# Shaping a minibinder against a SnoaL-like enzyme

The target is a putative SnoaL-like aldol condensation-catalyzing enzyme from Actinomycetes, and the binder is a helical miniprotein of 65 residues.

Target sequence: MTSNPPTEKNRQLVLEAVSRFGAGDIAGFTELLGENFVSHNPRVAHDPTAQSGRQAFAEYLSGPGSAHLRDATVTAEHLLADGDLVAVHTHVATPQGDLATVDLFRIDSDLIIEHWDVVQPVPAEILHPHGMF

Starting binder sequence: SPKEAYNEAMRPEAEVVEKELVKEIAKIKDPEARKEMEEALEAALGDMDLLAVVANKVVAILRGQ

This is the structural model for those sequences.
Amino acid sequence: MTSNPPTEKNRQLVLEAVSRFGAGDIAGFTELLGENFVSHNPRVAHDPTAQSGRQAFAEYLSGPGSAHLRDATVTAEHLLADGDLVAVHTHVATPQGDLATVDLFRIDSDLIIEHWDVVQPVPAEILHPHGMF
Amino acid sequence: SPKEAYNEAMRPEAEVVEKELVKEIAKIKDPEARKEMEEALEAALGDMDLLAVVANKVVAILRGQ
């Protein structure tokens, strides 16, 4: 079953977001977020009385708490889209070690308005030849 | 525990965050706030969740000055 045009548009928006993030283009990535964007990442602080959610997330991505992600090579390995949700399974390769992530994004009006993630370090030893991706 | 295993696996990443926090804390102009953040960083070493708490506090302080 082929995706319908709105779902395909949502897929492409998320792929563009991953590309901008992987390029270190935080300002460009932030342009794809709705002003009232909400992240469920437990490491991103947001006081709604002090900043919009978009501002809080951009500040996190530019701040010291995300410093381990700066020289990363980011590859979207698998992507699923259904309705207003897109899930992307991502390989984040850093000089310090690799991460496997799943990021869920909710889209409204061609903007990313909500985000969840799961992050797993890629172990040094994988007990099979298939890898994690 | 699952948290301890995660932090052990993430130790190299935590060290990058810790080094960056040392630099950012040094930019805090208020000596009392700077000392408080230095102590918070020391208590957070090796713990990715606690490091995120310290990072967010430091960023908020720097935003206000």

The site on the target includes two charged residues, Arg43 and Glu59, a stretch running from Pro64 to His68, and a surface formed by Thr94, Gln96 to Leu99, and Pro121. The binder meets it with helices 1 and 3. Every structure and every statement about binding here comes from computation, with no experimental measurement behind it. Each round makes one replacement in the best design so far and is judged against that design.

## The Pro64 contact and a binder loop

Round 1 makes the replacement Glu24→Leu in helix 1 of the binder, where the glutamate rests against target Pro64. Predicted binding is weaker, and Glu24 stays. The leucine still meets Pro64, but contacts disappear elsewhere: binder Tyr6 leaves target Pro121, binder Pro12 leaves target Gln96, and binder Asn56 loses its hydrogen bond to the backbone of target Arg43. Leucine is a reasonable chemical partner for proline, so the cost may come from a shift in how the whole binder sits.

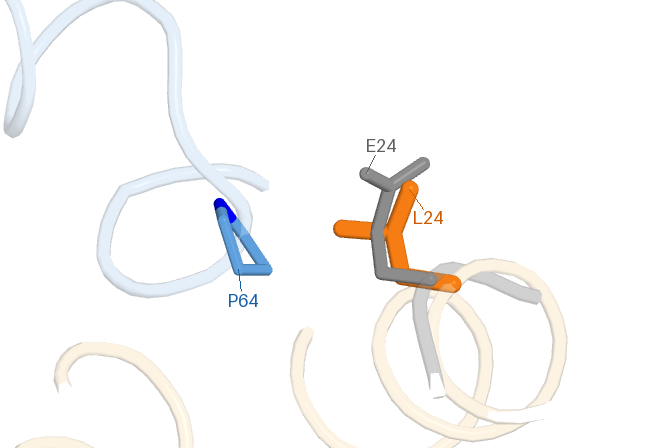
Glu24→Leu beside target Pro64, with the old side chain in gray, the new one in orange and target residues in blue. Here and below, any dashes link polar atoms that lie close in one sampled model; the text follows the consensus of the predictions, so the two can differ.

Round 2 tries Leu45→Lys at a binder loop position that has no lasting contact with the target. The replacement is predicted to be neutral and is not kept. Lysine finds no steady partner either, which probably explains why adding a charge matters so little.

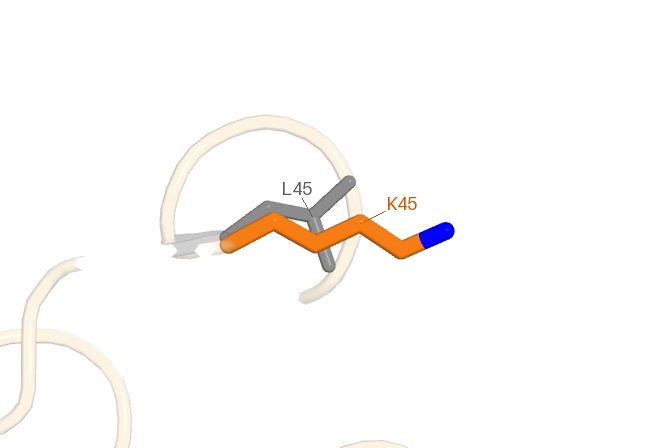
Leu45→Lys in the binder loop, with no target residue near enough to be drawn.

## Around Arg43, Pro121 and Pro64

Binder Asp49, in helix 3, forms a salt bridge with target Arg43, and round 3 tests Asp49→His. The variant underperforms in silico, so the aspartate remains. Histidine makes no salt bridge and only grazes target Pro42. Being mostly uncharged at neutral pH, it is presumably a poor substitute for a carboxylate facing the positive guanidinium group of arginine.

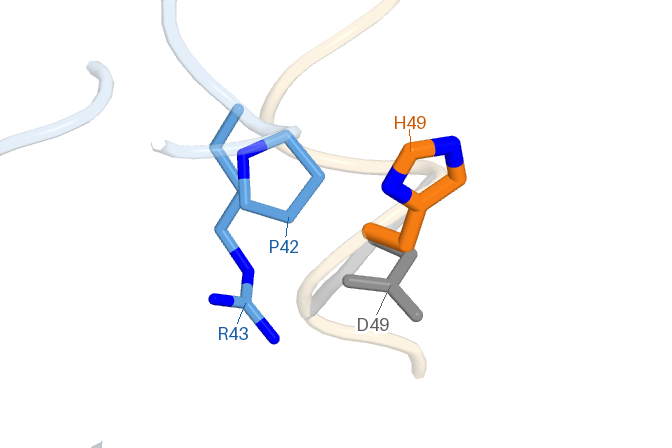
Asp49→His with target Pro42 and Arg43.

In round 4, Ala9→Lys alters a helix 1 residue whose methyl group lies against target Pro121. This is computed to be unfavorable, and alanine is retained. The lysine also lies against Pro121, so the contacts alone do not explain the result. One possibility is that a long, charged side chain is costly to confine beside a nonpolar ring.

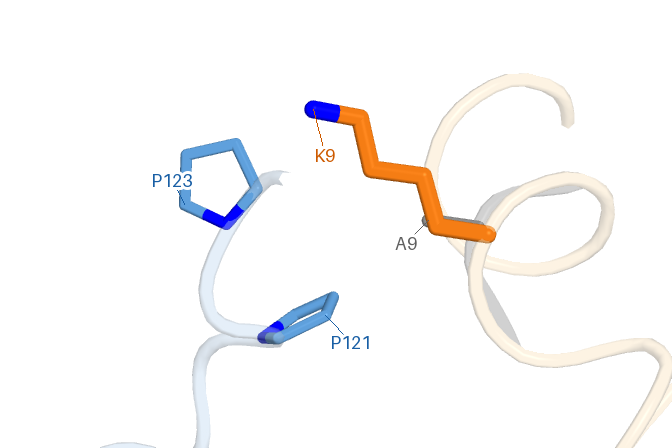
Ala9→Lys with target Pro121 and Pro123.

Round 5 introduces Asn56→Leu in helix 3. The binder's asparagine hydrogen bonds to the backbone of target Arg43 and touches target Ala45. The variant is expected to be a much weaker binder and is set aside. Leucine preserves the Ala45 contact but cannot form the hydrogen bond. The penalty may reflect that loss, or the placement of a branched, wholly nonpolar group beside polar backbone atoms.

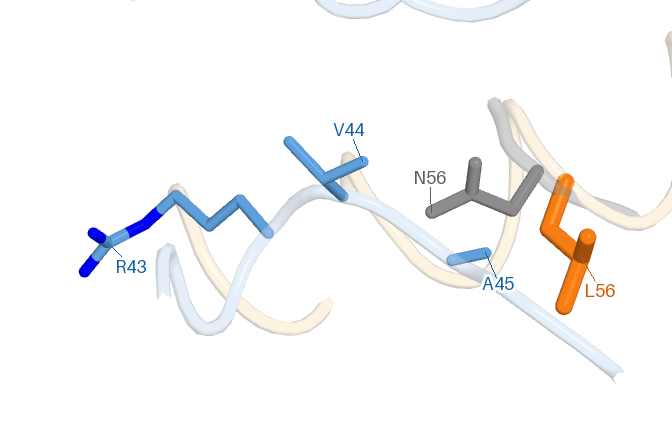
Asn56→Leu with target Arg43, Val44 and Ala45.

Round 6 returns to the binder glutamate that rests on target Pro64, this time with Glu24→Asp. Predicted binding is about the same, and Glu24 again stays. The shorter aspartate hardly reaches the proline. Read alongside round 1, this suggests that a polar or acidic character at position 24 matters more than close contact with Pro64.

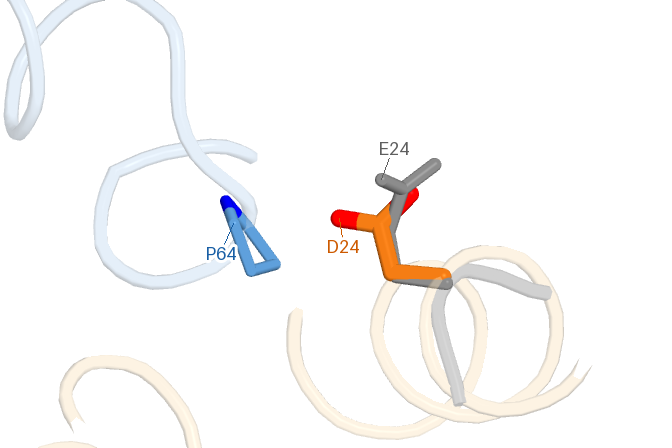
Glu24→Asp beside target Pro64.

Round 7 makes Tyr6→Glu near the start of helix 1, where the tyrosine hydrogen bonds to target Arg43 and leans on target Pro121. The variant outperforms in silico and becomes the best design so far. Glu6 gives up the proline contact and forms a salt bridge with Arg43, while binder Met48 gains a contact with target His68. The likely reason is that a carboxylate complements arginine better than a neutral hydroxyl does, although the Met48 contact may contribute. Arg43 now has two acidic partners on the binder, Glu6 and Asp49, supplied by different helices.

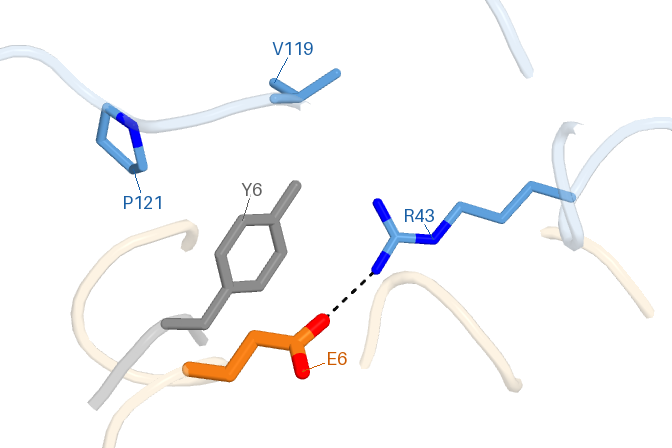
Tyr6→Glu with target Arg43, Val119 and Pro121.

## The binder loop and the helix 1 face

Working from the Glu6 design, round 8 tries Leu45→Ala at the loop position that lacks a stable target partner. The computed effect is negligible, and leucine is left in place. Alanine makes no lasting contact either. With leucine, lysine and alanine all faring alike, this side chain appears to have little bearing on the interface.

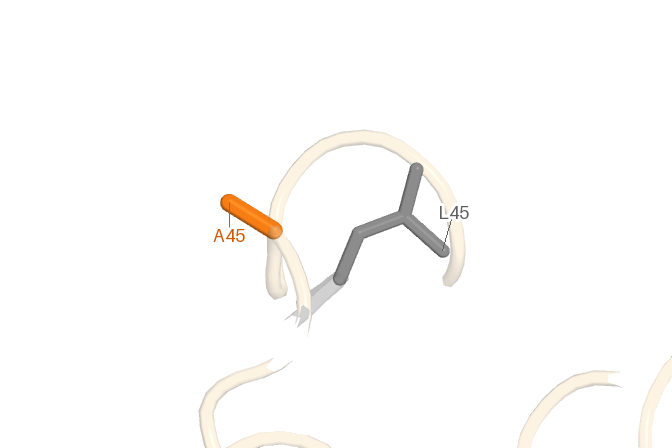
Leu45→Ala, with no target residue close enough to appear.

Round 9 tests Ala9→Gly, at a point where the binder's alanine only brushes target Pro121. The replacement is predicted to be strongly deleterious and is discarded. Glycine has no steady contact, and the losses spread to its neighbors: binder Glu6 loses its salt bridge with target Arg43, and binder Met10 comes away from target Leu99. Alanine favors a helix, whereas glycine makes the backbone more flexible, so the change may loosen or reposition this end of helix 1. A residue that scarcely touches the target can still help to position those that do.

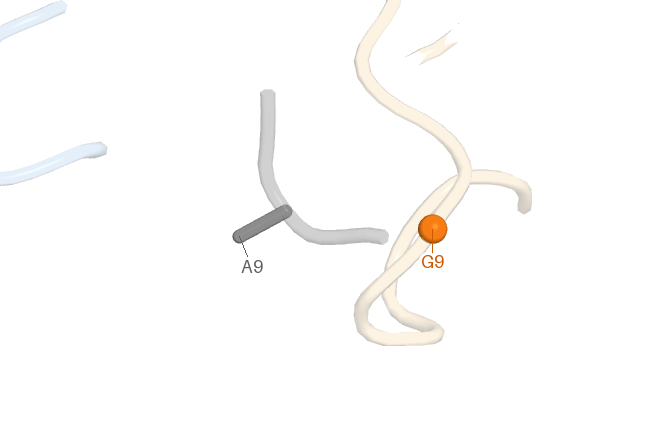
Ala9→Gly, with the old binder laid onto the new pose and no target residue near enough to be drawn.

In round 10 the replacement is Glu13→Trp, at a helix 1 position that contacts target His68 and Leu99. Predicted binding is stronger, and Trp13 joins Glu6 in the best design so far. The tryptophan keeps both contacts, extends to target Gln96, Gly97, Asp98 and Pro121, and hydrogen bonds to target Thr94. Its broad indole ring probably covers a surface that glutamate leaves partly open, while the ring NH offers a hydrogen bond donor. Removing a negative charge near Asp98 may also help.

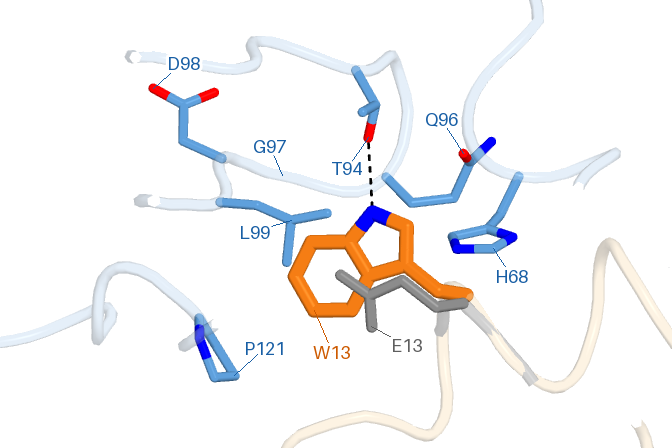
Glu13→Trp with target His68, Thr94, Gln96, Gly97, Asp98, Leu99 and Pro121.

## The end of helix 3

Round 11 applies Gly64→Ala near the binder's C-terminus, where glycine has no persistent target contact. The variant performs on a par with the best design so far in silico and is not adopted. Alanine does not engage the target either. The choice between these two residues seems to matter far less here than at position 9, perhaps because the tip of this helix supports little of the interface.

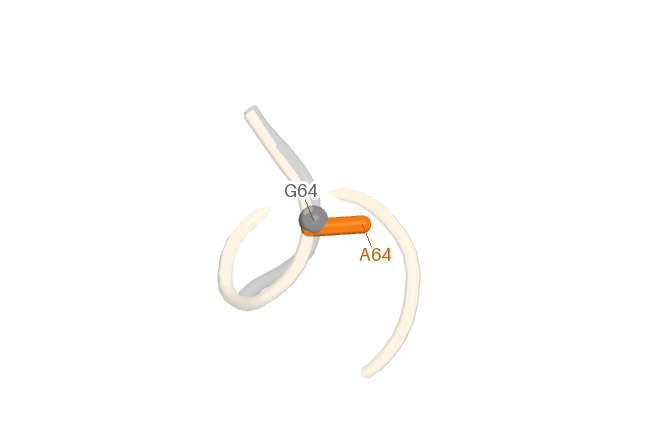
Gly64→Ala, with no target residue within drawing distance.

The adjacent binder residue, Arg63, forms a salt bridge with target Glu59, and round 12 makes Arg63→Lys. This is predicted to be neutral, so arginine stays. Lysine retains the salt bridge and also lies against Glu59, suggesting that either positive side chain can serve. Since both carry the charge, the comparison does not show how much the bridge itself is worth.

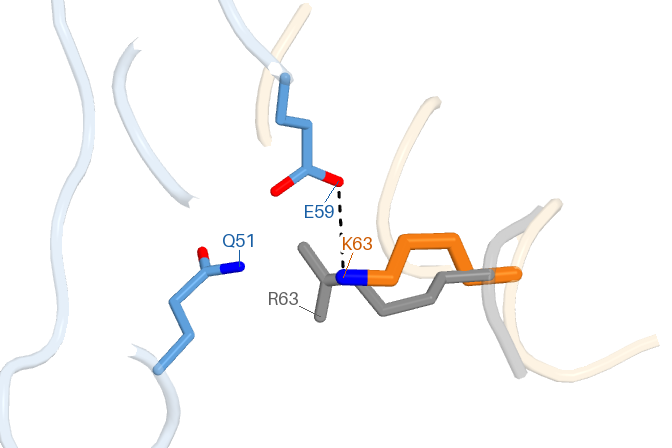
Arg63→Lys with target Gln51 and Glu59.

## Around Ala67, Glu59 and Ala45

Round 13 tries Glu20→Gln in helix 1, where the glutamate sits against target Pro64 and Ala67. Expected binding is essentially unchanged, and Glu20 is retained. Glutamine touches the same two residues, and binder Trp13 picks up additional contact with target Thr94. The two side chains are similar in shape and neither forms a salt bridge here, so the charge appears dispensable.

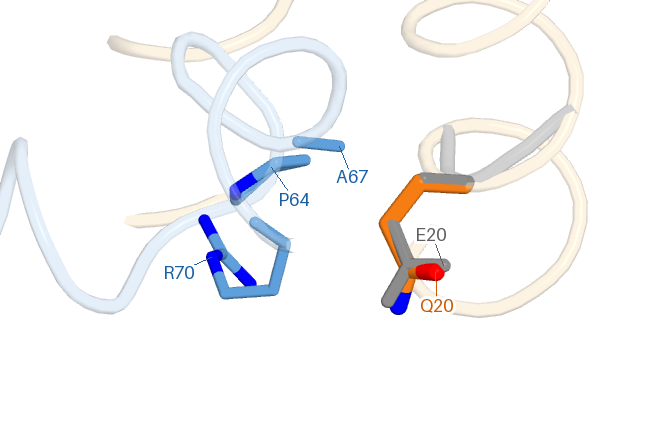
Glu20→Gln with target Pro64, Ala67 and Arg70.

Binder Val16 touches target Ala67, His68 and Gln96, and round 14 shortens it with Val16→Ala. The change is computed to be neither favorable nor unfavorable, and valine remains. Alanine keeps only the Gln96 contact, while binder Trp13 again settles against target Thr94. Either the lost contacts contribute little or the adjustment around the tryptophan offsets them.

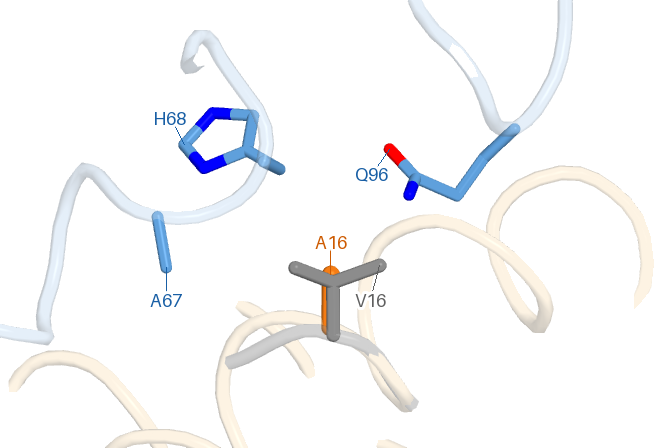
Val16→Ala with target Ala67, His68 and Gln96.

Round 15 makes the same kind of replacement in helix 3, Val59→Ala, where the binder's valine contacts target Glu59 and Pro64. Predicted binding holds level, and the replacement is not carried forward. Alanine loses Pro64 and only skims Glu59, which implies that the valine's contacts bear little of the load.

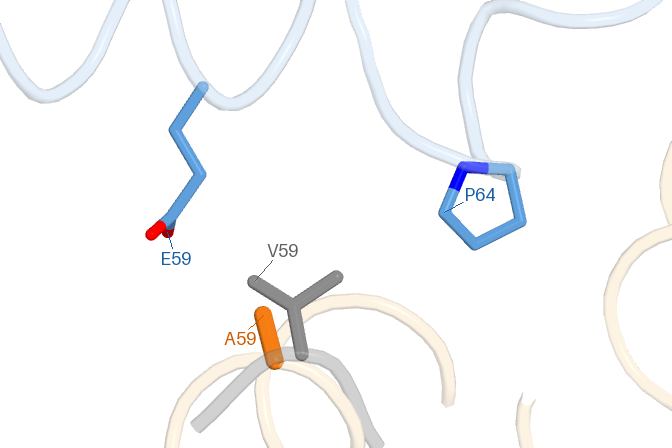
Binder Val59→Ala with target Glu59 and Pro64.

Round 16 tests Asn56→Lys. In the best design so far, this binder asparagine touches target Ala45 but no longer shows its hydrogen bond to the target Arg43 backbone. The variant is expected to bind about equally well, and asparagine stays. Lysine keeps the Ala45 contact, as leucine does in round 5, so that contact cannot explain their different outcomes. A flexible chain with a polar tip may be tolerated where a branched hydrocarbon is not. The two rounds start from different designs, however, which makes the comparison tentative.

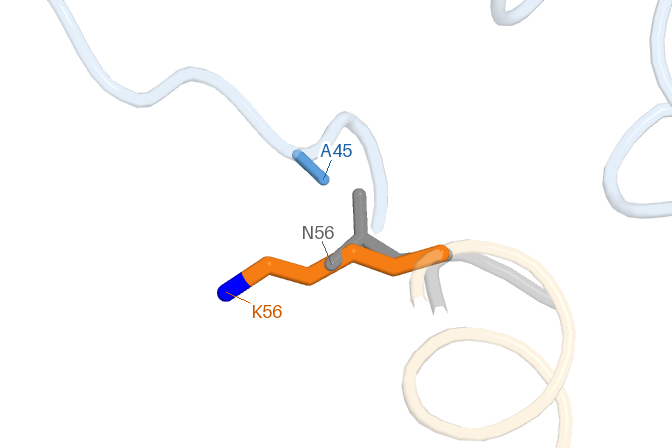
Asn56→Lys beside target Ala45.

## The whole interface

The best design overall carries Tyr6→Glu/Glu13→Trp. It is expected to be a much stronger binder than the starting design, and its interface is predicted with confidence.

Final binder sequence: SPKEAENEAMRPWAEVVEKELVKEIAKIKDPEARKEMEEALEAALGDMDLLAVVANKVVAILRGQ

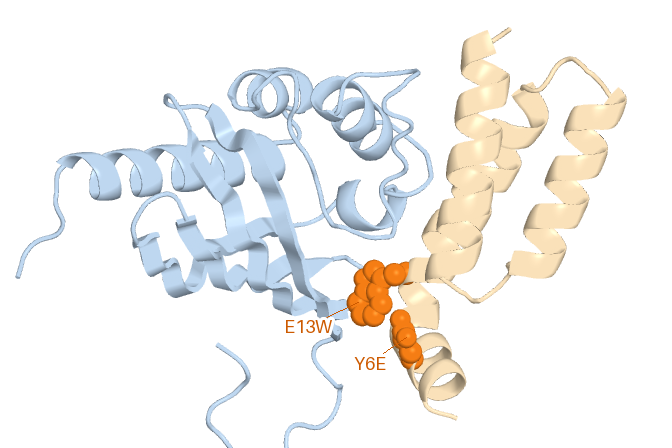
The whole final complex, with the target in pale blue, the binder in pale orange and the side chains from Tyr6→Glu/Glu13→Trp as orange spheres.

The predictions favor a binder that offers this target two main features. One is a pair of acidic side chains at binder positions 6 and 49, both engaging target Arg43. The other is a large aromatic side chain able to hydrogen bond, tryptophan at position 13, spanning target His68, Thr94, Gln96 to Leu99, and Pro121. Nonpolar binder residues Met10, Val17, Leu21, Met48 and Ala52 add further contacts in the model, though their individual contributions are untested.

Among the supporting binder positions, the predictions favor a small, helix-forming alanine at 9, an acidic residue at 24 and a polar residue at 56. Either arginine or lysine at 63 pairs with target Glu59. Binder positions 16, 20, 45, 59 and 64 accept the individual replacements tried with little computed effect. The changes to avoid, on these predictions, are giving up the carboxylate at 49, placing glycine or lysine at 9, and substituting leucine for the polar residues at 24 or 56.